# Changing a nanobody's side chains against an SH2 domain

The target was an SH2 domain protein from Strongyloidea, possibly a single domain of a longer chain.

Target sequence: MGRIVGTDGIFLIRPSASQVNKLVLSVLHGERVSHCLIGQTPQGWGFENGGVYFVTIGDFVRYYSHASLEEHNSEIKTVLALPALGC

Starting nanobody (VHH) sequence: QVQLVESGGGLVQAGDSLRVSCAGSGFTSRINAMGWFRQAPGKEREFVASITRGGSTKYADSVRGRFTISRDNAESMMYLQMNSLKPEDTAVYYCAATDGFLDNPETWDGYDYWGQGTQVTVSS

This is the structural model for those sequences.
Amino acid sequence: MGRIVGTDGIFLIRPSASQVNKLVLSVLHGERVSHCLIGQTPQGWGFENGGVYFVTIGDFVRYYSHASLEEHNSEIKTVLALPALGC
Amino acid sequence: QVQLVESGGGLVQAGDSLRVSCAGSGFTSRINAMGWFRQAPGKEREFVASITRGGSTKYADSVRGRFTISRDNAESMMYLQMNSLKPEDTAVYYCAATDGFLDNPETWDGYDYWGQGTQVTVSS
Repeated sequence: MGRIVGTDGIFLIRPSASQVNKLVLSVLHGERVSHCLIGQTPQGWGFENGGVYFVTIGDFVRYYSHASLEEHNSEIKTVLALPALGC
Repeated sequence: QVQLVESGGGLVQAGDSLRVSCAGSGFTSRINAMGWFRQAPGKEREFVASITRGGSTKYADSVRGRFTISRDNAESMMYLQMNSLKPEDTAVYYCAATDGFLDNPETWDGYDYWGQGTQVTVSS
């Protein structure tokens, strides 16, 4: 009953067009796409105002492939399941 | 399919007020955030104001105290009341929307639906 819908967790990460030295995570969940800024700090890469940071973006993706984005935003109920290529 | 159409732009004098409107079609109860951006010739698109479904608002420093954003969910409308207009407010004003959650309402990267824009020109 609470299973992830078949397209939930399709994602991509791209440079922000509006913010220098930031990335944007775009993730599909519940037939919606949400966009989250990923910033670089001395502690590493992480969500803006988040408490978890990673040395590389690859580490960020690996962590959230198994931890729900609900940790960051309670409305985003998915993991990073499948990269969207060529979006 | 969400479509957005701006209206209400025009030529006004410095100190005047103007209200621009954004009419939506295909809006669902799921539209989570809406906003206004503007772009002057030769400049990048910049944030003006945002409003969430719950009524929480944010404004660029350059317009705070002069501009007011509002939305009417029943009529699928969003408004920007612009008071005390200055020549530097001259721009094309775009409405924007997303049905996803925005962490950072000031970034236009976070909005999926955009109108065609309405020109506001403020003469000195």

Residues are numbered sequentially along each chain, with no antibody numbering scheme. All structures and outcomes here were computed, so they are plausible predictions that no measurement has confirmed.

The site centred on a target strand running from Arg32 to Leu37. On one side lay the target's Arg14, Val24 and a loop containing Ser16, Ala17 and Ser18; on the other lay its His72, Asn73 and Glu75.

The starting binder relied mostly on its third binding loop, CDR3. Its Asp109 formed a salt bridge with target Arg14, its Phe101 and Asp103 lay against the strand and the Asn73 side of the target, and its Asp112 hydrogen-bonded to target His35. From CDR1, binder Arg30 reached target Glu31 and Arg32.

Each design was made from the incumbent, the best design so far. Changes came in groups, so any explanation that singles out one of them is an inference.

## Design 1

Against the incumbent, the Leu102Asn + Asp109Tyr + Asp112Ser variant lost heavily on predicted affinity. It had no reliable bound pose, leaving only the old contacts as clues. Binder Asp109 had paired with target Arg14 and hydrogen-bonded to target Ser16 and Ser18. A bulky, neutral tyrosine probably suited that polar pocket poorly. Binder Asp112's bond to target His35 was also at stake, whereas Leu102 had held no steady contact.

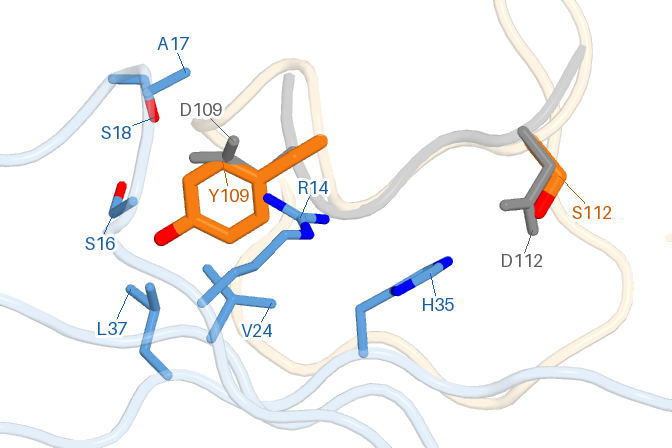
Asp109Tyr and Asp112Ser are laid onto the earlier pose near target Arg14, Ser16 and His35, with old side chains gray, new ones orange and target residues blue. These views use one predicted model apiece and draw its polar contacts as dashes; the text goes by what most predictions agree on, which may be fewer bonds.

## Design 2

With Asp99Glu + Phe101Leu + Asp112Ser, the binder's predicted affinity fell sharply. The variant could not be placed with confidence. Binder Phe101 had rested against target Asn73 and Glu75, while Asp99 had only grazed the target. Losing the ring's broad surface, or Asp112's bond to target His35, may have loosened CDR3.

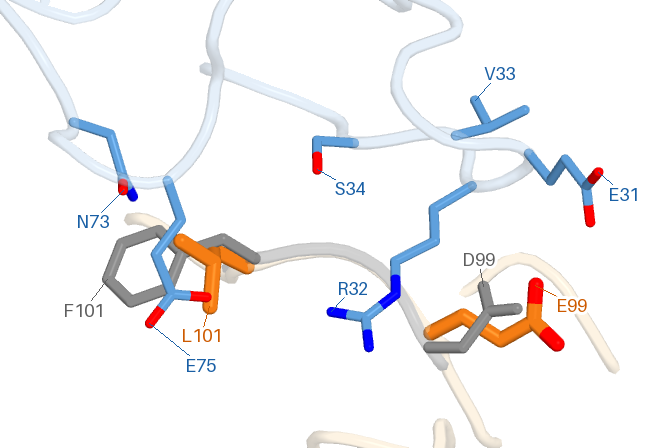
Phe101Leu and Asp99Glu are shown with target Arg32, Ser34, Asn73 and Glu75.

## Design 3

Introducing Phe101Trp + Thr107Val + Gly110Arg brought a steep decline in predicted binding. No dependable complex emerged. Valine lacked the hydroxyl of binder Thr107, which had hydrogen-bonded to target Ser18, and tryptophan needed more room than phenylalanine. Arginine added bulk and positive charge near target His35. Any of these could have contributed.

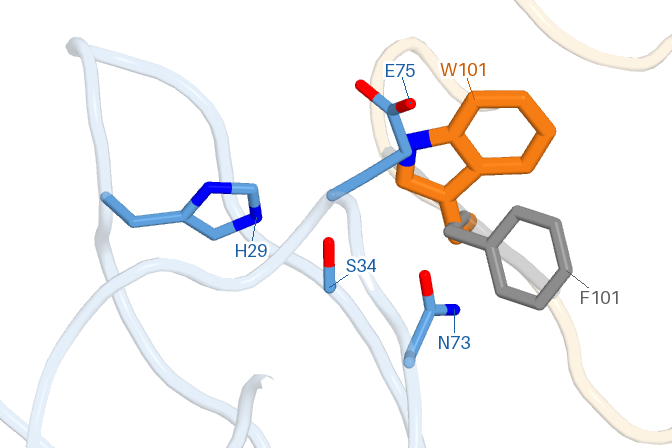
Phe101Trp is shown with target His29, Ser34, Asn73 and Glu75.

## Design 4

According to the prediction, the Thr98Met + Asp99Arg + Thr107Asn variant bound far worse than the incumbent. Its pose was uncertain. Binder position 99 lay near target Arg32, so reversing its charge may have caused repulsion. The replacement of binder Thr107 could also have disturbed contacts with target Ser18 and Leu37. The starting binder remained the incumbent.

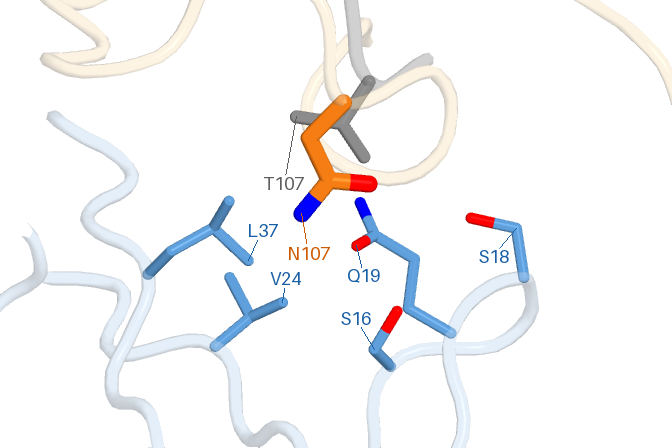
Thr107Asn is shown with target Ser18, Gln19 and Leu37.

## Design 5

Against the incumbent, the Ile31Leu + Asp103Asn + Gly110Leu variant won on predicted affinity by a wide margin. Where binder Gly110 had merely brushed target His35, leucine packed against target Val24, His35 and Leu37, plausibly shielding a largely nonpolar patch from water.

Binder Asp103 had hydrogen-bonded to target His72 and Asn73. Asparagine, whose amide can donate hydrogen bonds as well as accept them, instead bonded to the backbone of target Leu37, and its own backbone paired with target His35. The backbones of binder Gly100 and Phe101 also paired with target Val33 and His35, respectively, so CDR3 lay along the target much like an extra strand in a sheet.

Binder Leu102 settled against target His35, while Thr107 lost its bond to target Ser18. Binder position 31 made no steady contact before or after. All three changes were carried forward in the new incumbent.

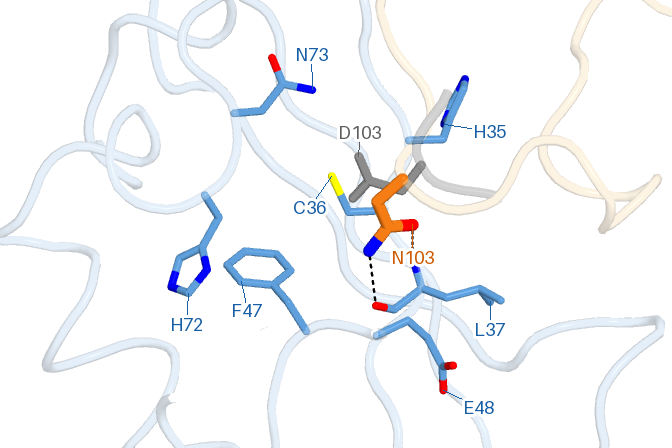
Asp103Asn is shown with target His35, Cys36, Leu37, His72 and Asn73.

## Design 6

With Thr98Asp + Phe101Met + Asn104Met, the computed affinity fell. The methionines touched more of the target: binder Met101 added target Glu75 and Ile76, and Met104 added target Glu48. Position 98 stayed peripheral. However, binder Gly100 and Asn103 lost their backbone pairing with the target strand, suggesting that extra side-chain contact did not compensate for poorer alignment.

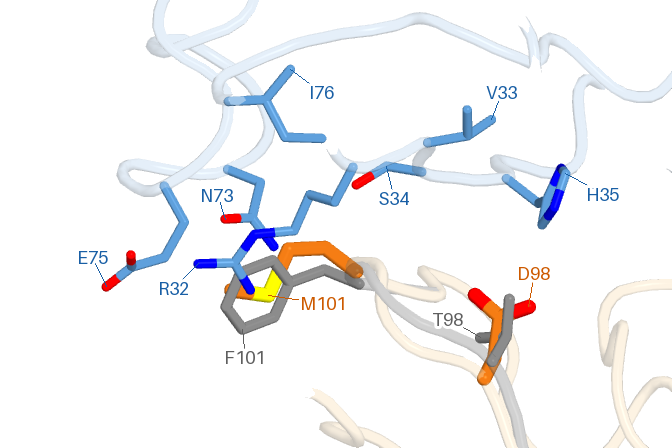
Phe101Met and Thr98Asp are shown with target Val33, His35, Glu75 and Ile76.

## Design 7

Introducing Phe101His + Leu102Met + Asn103Tyr produced a large decline in modelled binding. All three binder positions lost their hold on target His35, through the backbone at 101 and 103 and through packing at 102. Tyr103 instead engaged target Asn49, His72 and Asn73. Accommodating its large ring may have drawn the loop off the strand.

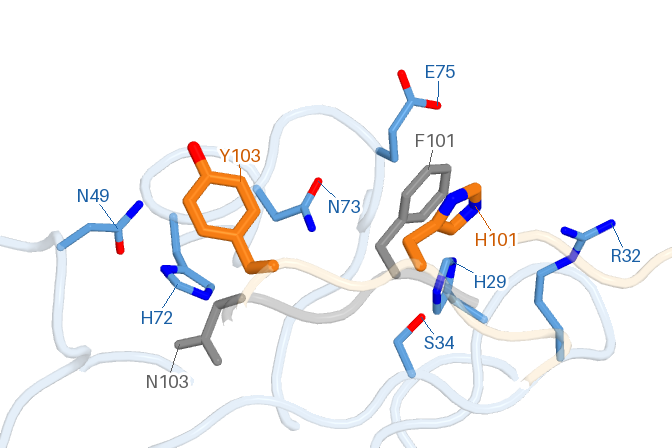
Phe101His and Asn103Tyr are shown with target His29, Asn49, His72 and Glu75.

## Design 8

The Arg30Phe + Asn103Thr + Leu110Phe variant was predicted to bind much worse than the incumbent. No trustworthy pose was found. Binder Arg30 had by now been only marginally in contact, making the CDR3 changes likelier causes. Threonine may not have reproduced Asn103's bond to the backbone of target Leu37, and phenylalanine may have crowded the space that Leu110 had filled.

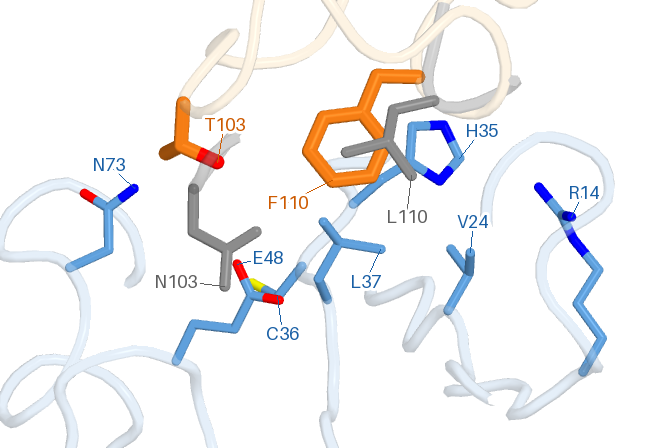
Asn103Thr and Leu110Phe are shown with target Val24, His35, Cys36 and Leu37.

## Design 9

Against the incumbent, the Arg30Tyr + Leu110Phe + Asp112Gly variant lost badly on computed affinity. Its placement was unreliable. Phenylalanine at binder position 110 again accompanied a large loss, hinting that shape mattered as well as hydrophobicity. Glycine at 112, however, also removed a side chain that had packed against target His35 and hydrogen-bonded to it.

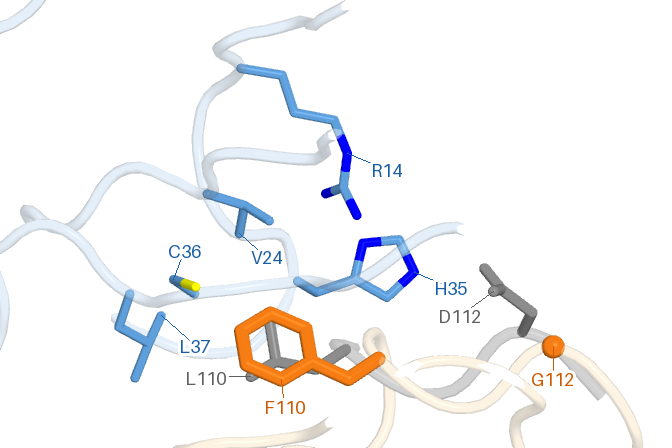
Leu110Phe and Asp112Gly are shown with target Val24, His35 and Leu37.

## Design 10

With Ala33Ile + Thr98Ser + Tyr113Phe, the binder's predicted affinity rose. Binder positions 33 and 113 had no steady target contact before or after, and Ser98 only skimmed target His35, so their own contacts did not explain the gain. Elsewhere, binder Asn32 acquired a hydrogen bond to target Glu75. The changes may have adjusted how the loops sat on the nanobody, and all three passed into the new incumbent.

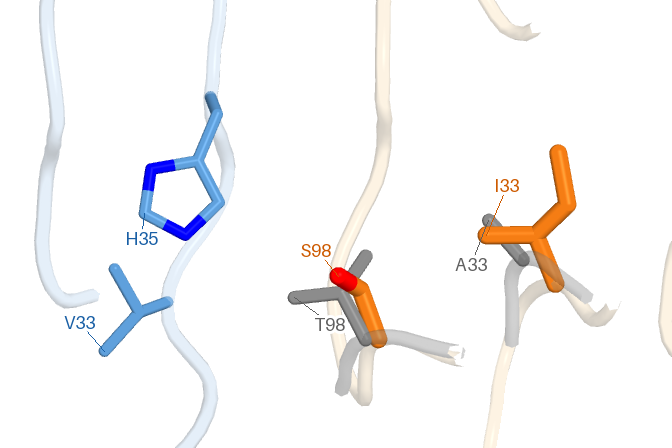
Thr98Ser and Ala33Ile are shown with target Val33 and His35.

## Design 11

Introducing Asn32Phe + Gly100Asn + Asp109Asn led to a severe decline in predicted binding. The bound arrangement was uncertain. Asparagine at binder position 109 kept roughly aspartate's shape but lacked the charge for a salt bridge with target Arg14. The other changes also carried risks, removing the amide that had bonded to target Glu75 and adding bulk where the binder's backbone had paired with target Val33.

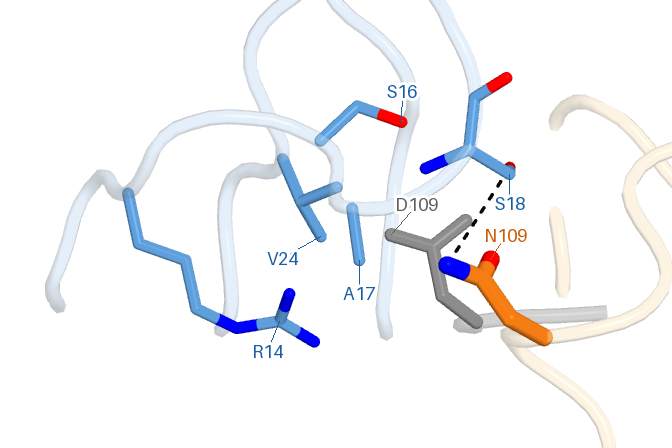
Asp109Asn is shown with target Arg14, Ser16, Ala17 and Ser18.

## Design 12

According to the prediction, the Asp99Arg + Phe101Tyr + Leu110Ser variant bound far more weakly than the incumbent. Binder Tyr101 kept phenylalanine's contacts, but the small, polar Ser110 no longer reached target Val24 or Leu37. Binder Asp99 had packed against target Arg32 and bonded to the backbone of target Val33; arginine scarcely met Arg32, as might be expected of like charges. Hydrogen bonds from binder Asn32 to target Glu75 and from binder Asn103 to target His72 also disappeared.

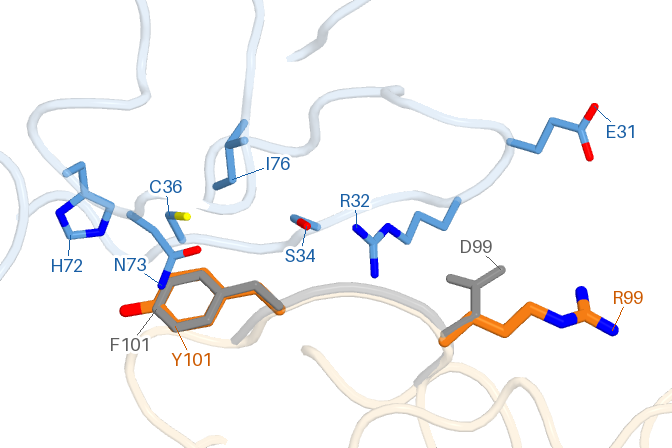
Phe101Tyr and Asp99Arg are shown with target Arg32, Ser34, Cys36 and Asn73.

## Design 13

Against the incumbent, the Arg30Asn + Asn103Lys + Leu110Gln variant lost by a wide margin on modelled affinity. It could not be positioned reliably. A long, charged lysine probably fitted poorly where binder Asn103 had linked the target's strand and His72, while glutamine brought a polar amide to the position facing target Val24 and Leu37.

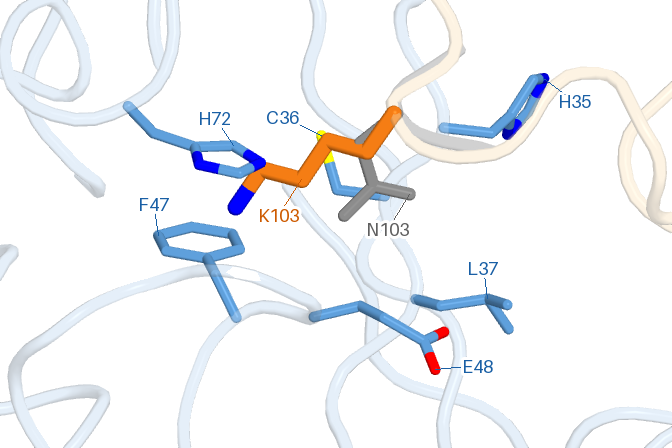
Asn103Lys is laid onto the earlier pose near target His35, Leu37 and His72.

## Design 14

With Gly100Ala + Leu102Asp + Asp109Thr, the expected affinity fell steeply. No convincing pose emerged. Threonine could not supply the negative charge opposite target Arg14, and aspartate replaced a leucine that had leaned on target His35. Even alanine's methyl group may have hindered backbone pairing at binder position 100.

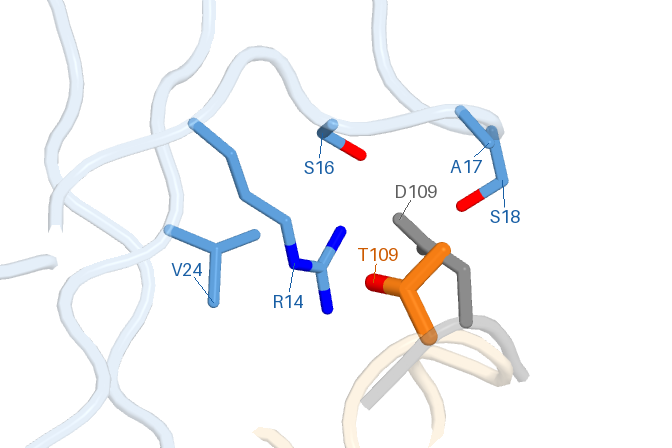
Asp109Thr is laid onto the earlier pose near target Arg14, Ser16 and Ser18.

## Design 15

Introducing Asn32Asp + Asp99Ser + Thr107Val gave no real shift in predicted binding. Binder Asp32 gained a salt bridge with target Arg32 but sat near the like charge of target Glu75, asparagine's former partner. Binder Ser99 kept aspartate's contacts and added a backbone hydrogen bond to target Arg32, so a negative charge there seemed dispensable. Binder Val107 packed against target Gln19 as well as Leu37, while Asn103 lost its bond to target His72. Gains and losses may have cancelled, and the incumbent stayed.

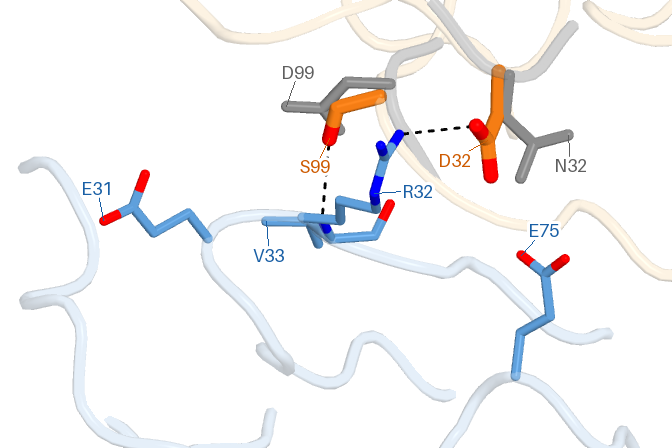
Asp99Ser and Asn32Asp are shown with target Arg32, Val33 and Glu75.

## Design 16

The Ser29Thr + Asp99Thr + Leu110Ile variant was predicted to bind worse than the incumbent. Binder position 29 remained out of steady contact, and Thr99 made the same contacts as serine had in the previous design. Ile110 held on to target Val24 and His35 but missed Leu37, and binder Trp108 slipped off target Ala17. Isoleucine branches closer to the backbone than leucine, which may have left the nonpolar patch less well covered.

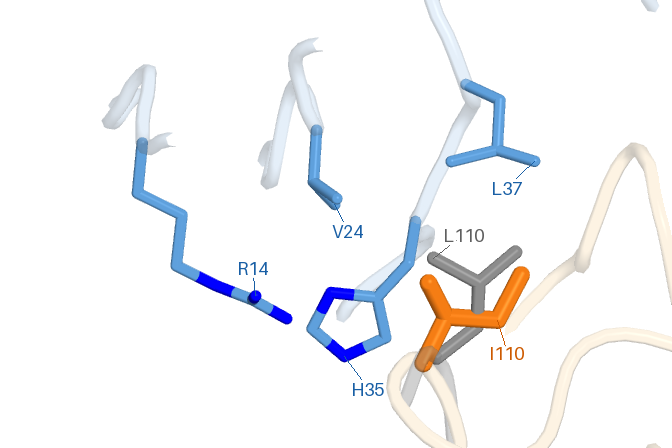
Leu110Ile is shown with target Arg14, Val24, His35 and Leu37.

## Design 17

Against the incumbent, the Asp99His + Gly100Leu + Asn103Tyr variant lost heavily on predicted affinity. Its pose was too doubtful to interpret. All three original residues had hydrogen-bonded to the backbone of the target strand, and larger side chains plausibly prevented so close an approach.

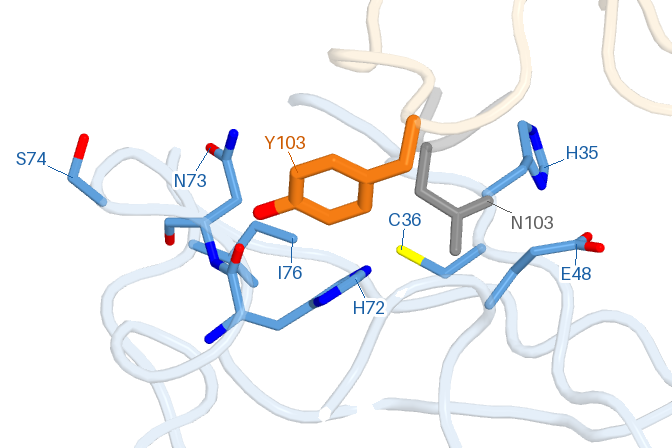
Asn103Tyr is laid onto the earlier pose near target His35, Cys36, His72 and Asn73.

## Design 18

With Arg30His + Phe101Val + Leu102Arg, the modelled affinity fell a long way. Binder Val101 kept its backbone bonds, but its packing shifted from target Cys36 and Asn73 to Glu75 and Ile76. Binder Arg102 only brushed target His35, where leucine had packed, and His30 made no steady contact. Binder Asn103 lost its backbone pairing with target His35, and Asn32 its bond to target Glu75, suggesting that the disturbance had spread.

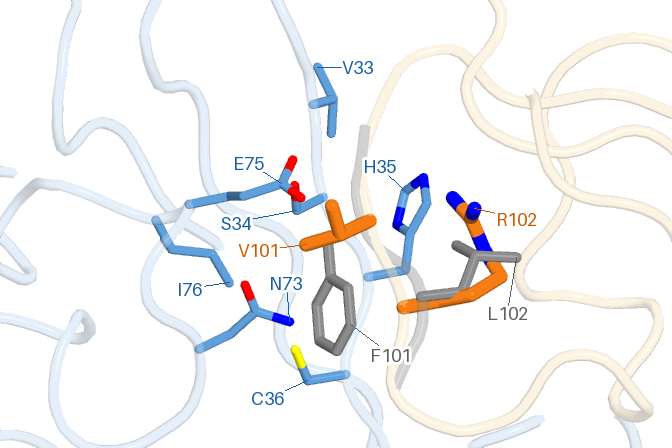
Phe101Val and Leu102Arg are shown with target His35, Cys36, Glu75 and Ile76.

## Design 19

Introducing Arg30Leu + Phe101Leu + Asp109Ser caused a large decline in computed binding. Binder Ser109 still hydrogen-bonded to target Ser16 and Ser18 but lost Arg14, suggesting that polarity could not stand in for charge. Binder Leu101 shifted to target Glu75 and Ile76, as valine had. Binder Leu30 gained a backbone hydrogen bond to target Arg32, but binder Asn32 and Asp99 lost their bonds to target Glu75 and Val33, respectively.

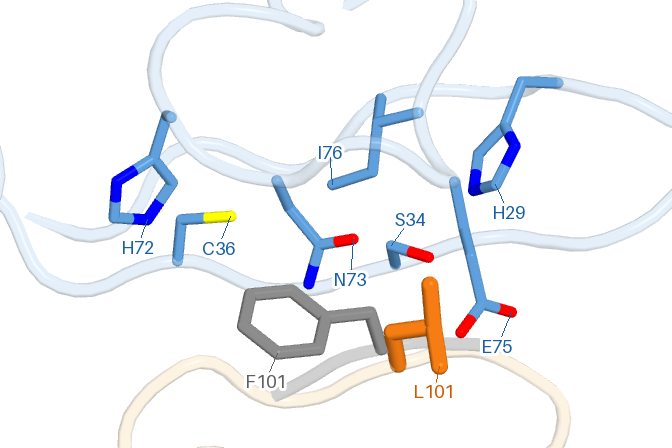
Phe101Leu is shown with target Cys36, Asn73, Glu75 and Ile76.

## What the predictions favored

Design 10 was the best overall, with a confidently modelled interface and far better predicted binding than the start. It combined Ile31Leu + Asp103Asn + Gly110Leu with Ala33Ile + Thr98Ser + Tyr113Phe.

Final sequence: QVQLVESGGGLVQAGDSLRVSCAGSGFTSRLNIMGWFRQAPGKEREFVASITRGGSTKYADSVRGRFTISRDNAESMMYLQMNSLKPEDTAVYYCAASDGFLNNPETWDLYDFWGQGTQVTVSS

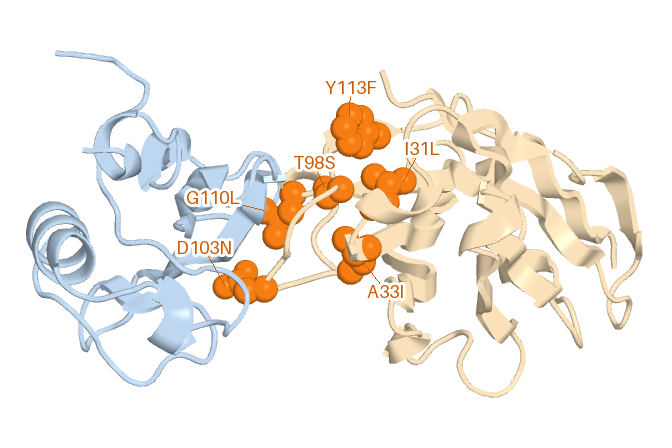
The final complex is shown with the target pale blue, the binder pale orange and side chains that differ from the start as orange spheres.

Although no change was tested alone, the predictions favored a CDR3 whose backbone paired with target Val33 and His35. In the binder, that meant a minimal Gly100, Phe101's ring against target Cys36 and Asn73, a nonpolar Leu102 against target His35, and Asn103's compact amide near target Leu37 and His72.

They also favored a short, negatively charged side chain at binder position 109, facing target Arg14, Ser16 and Ser18, and leucine at 110 to cover target Val24, His35 and Leu37. Binder Asp112 and Asn32 added hydrogen bonds to target His35 and Glu75, respectively. Serine at binder position 99 and valine at 107 appeared tolerable.

The predictions argued against removing the binder's charge at 109, putting polar or aromatic residues at 110, placing arginine at 99 beside target Arg32, and enlarging 100 or 103. They also disfavored gaining side-chain contacts at the expense of backbone pairing with the target strand.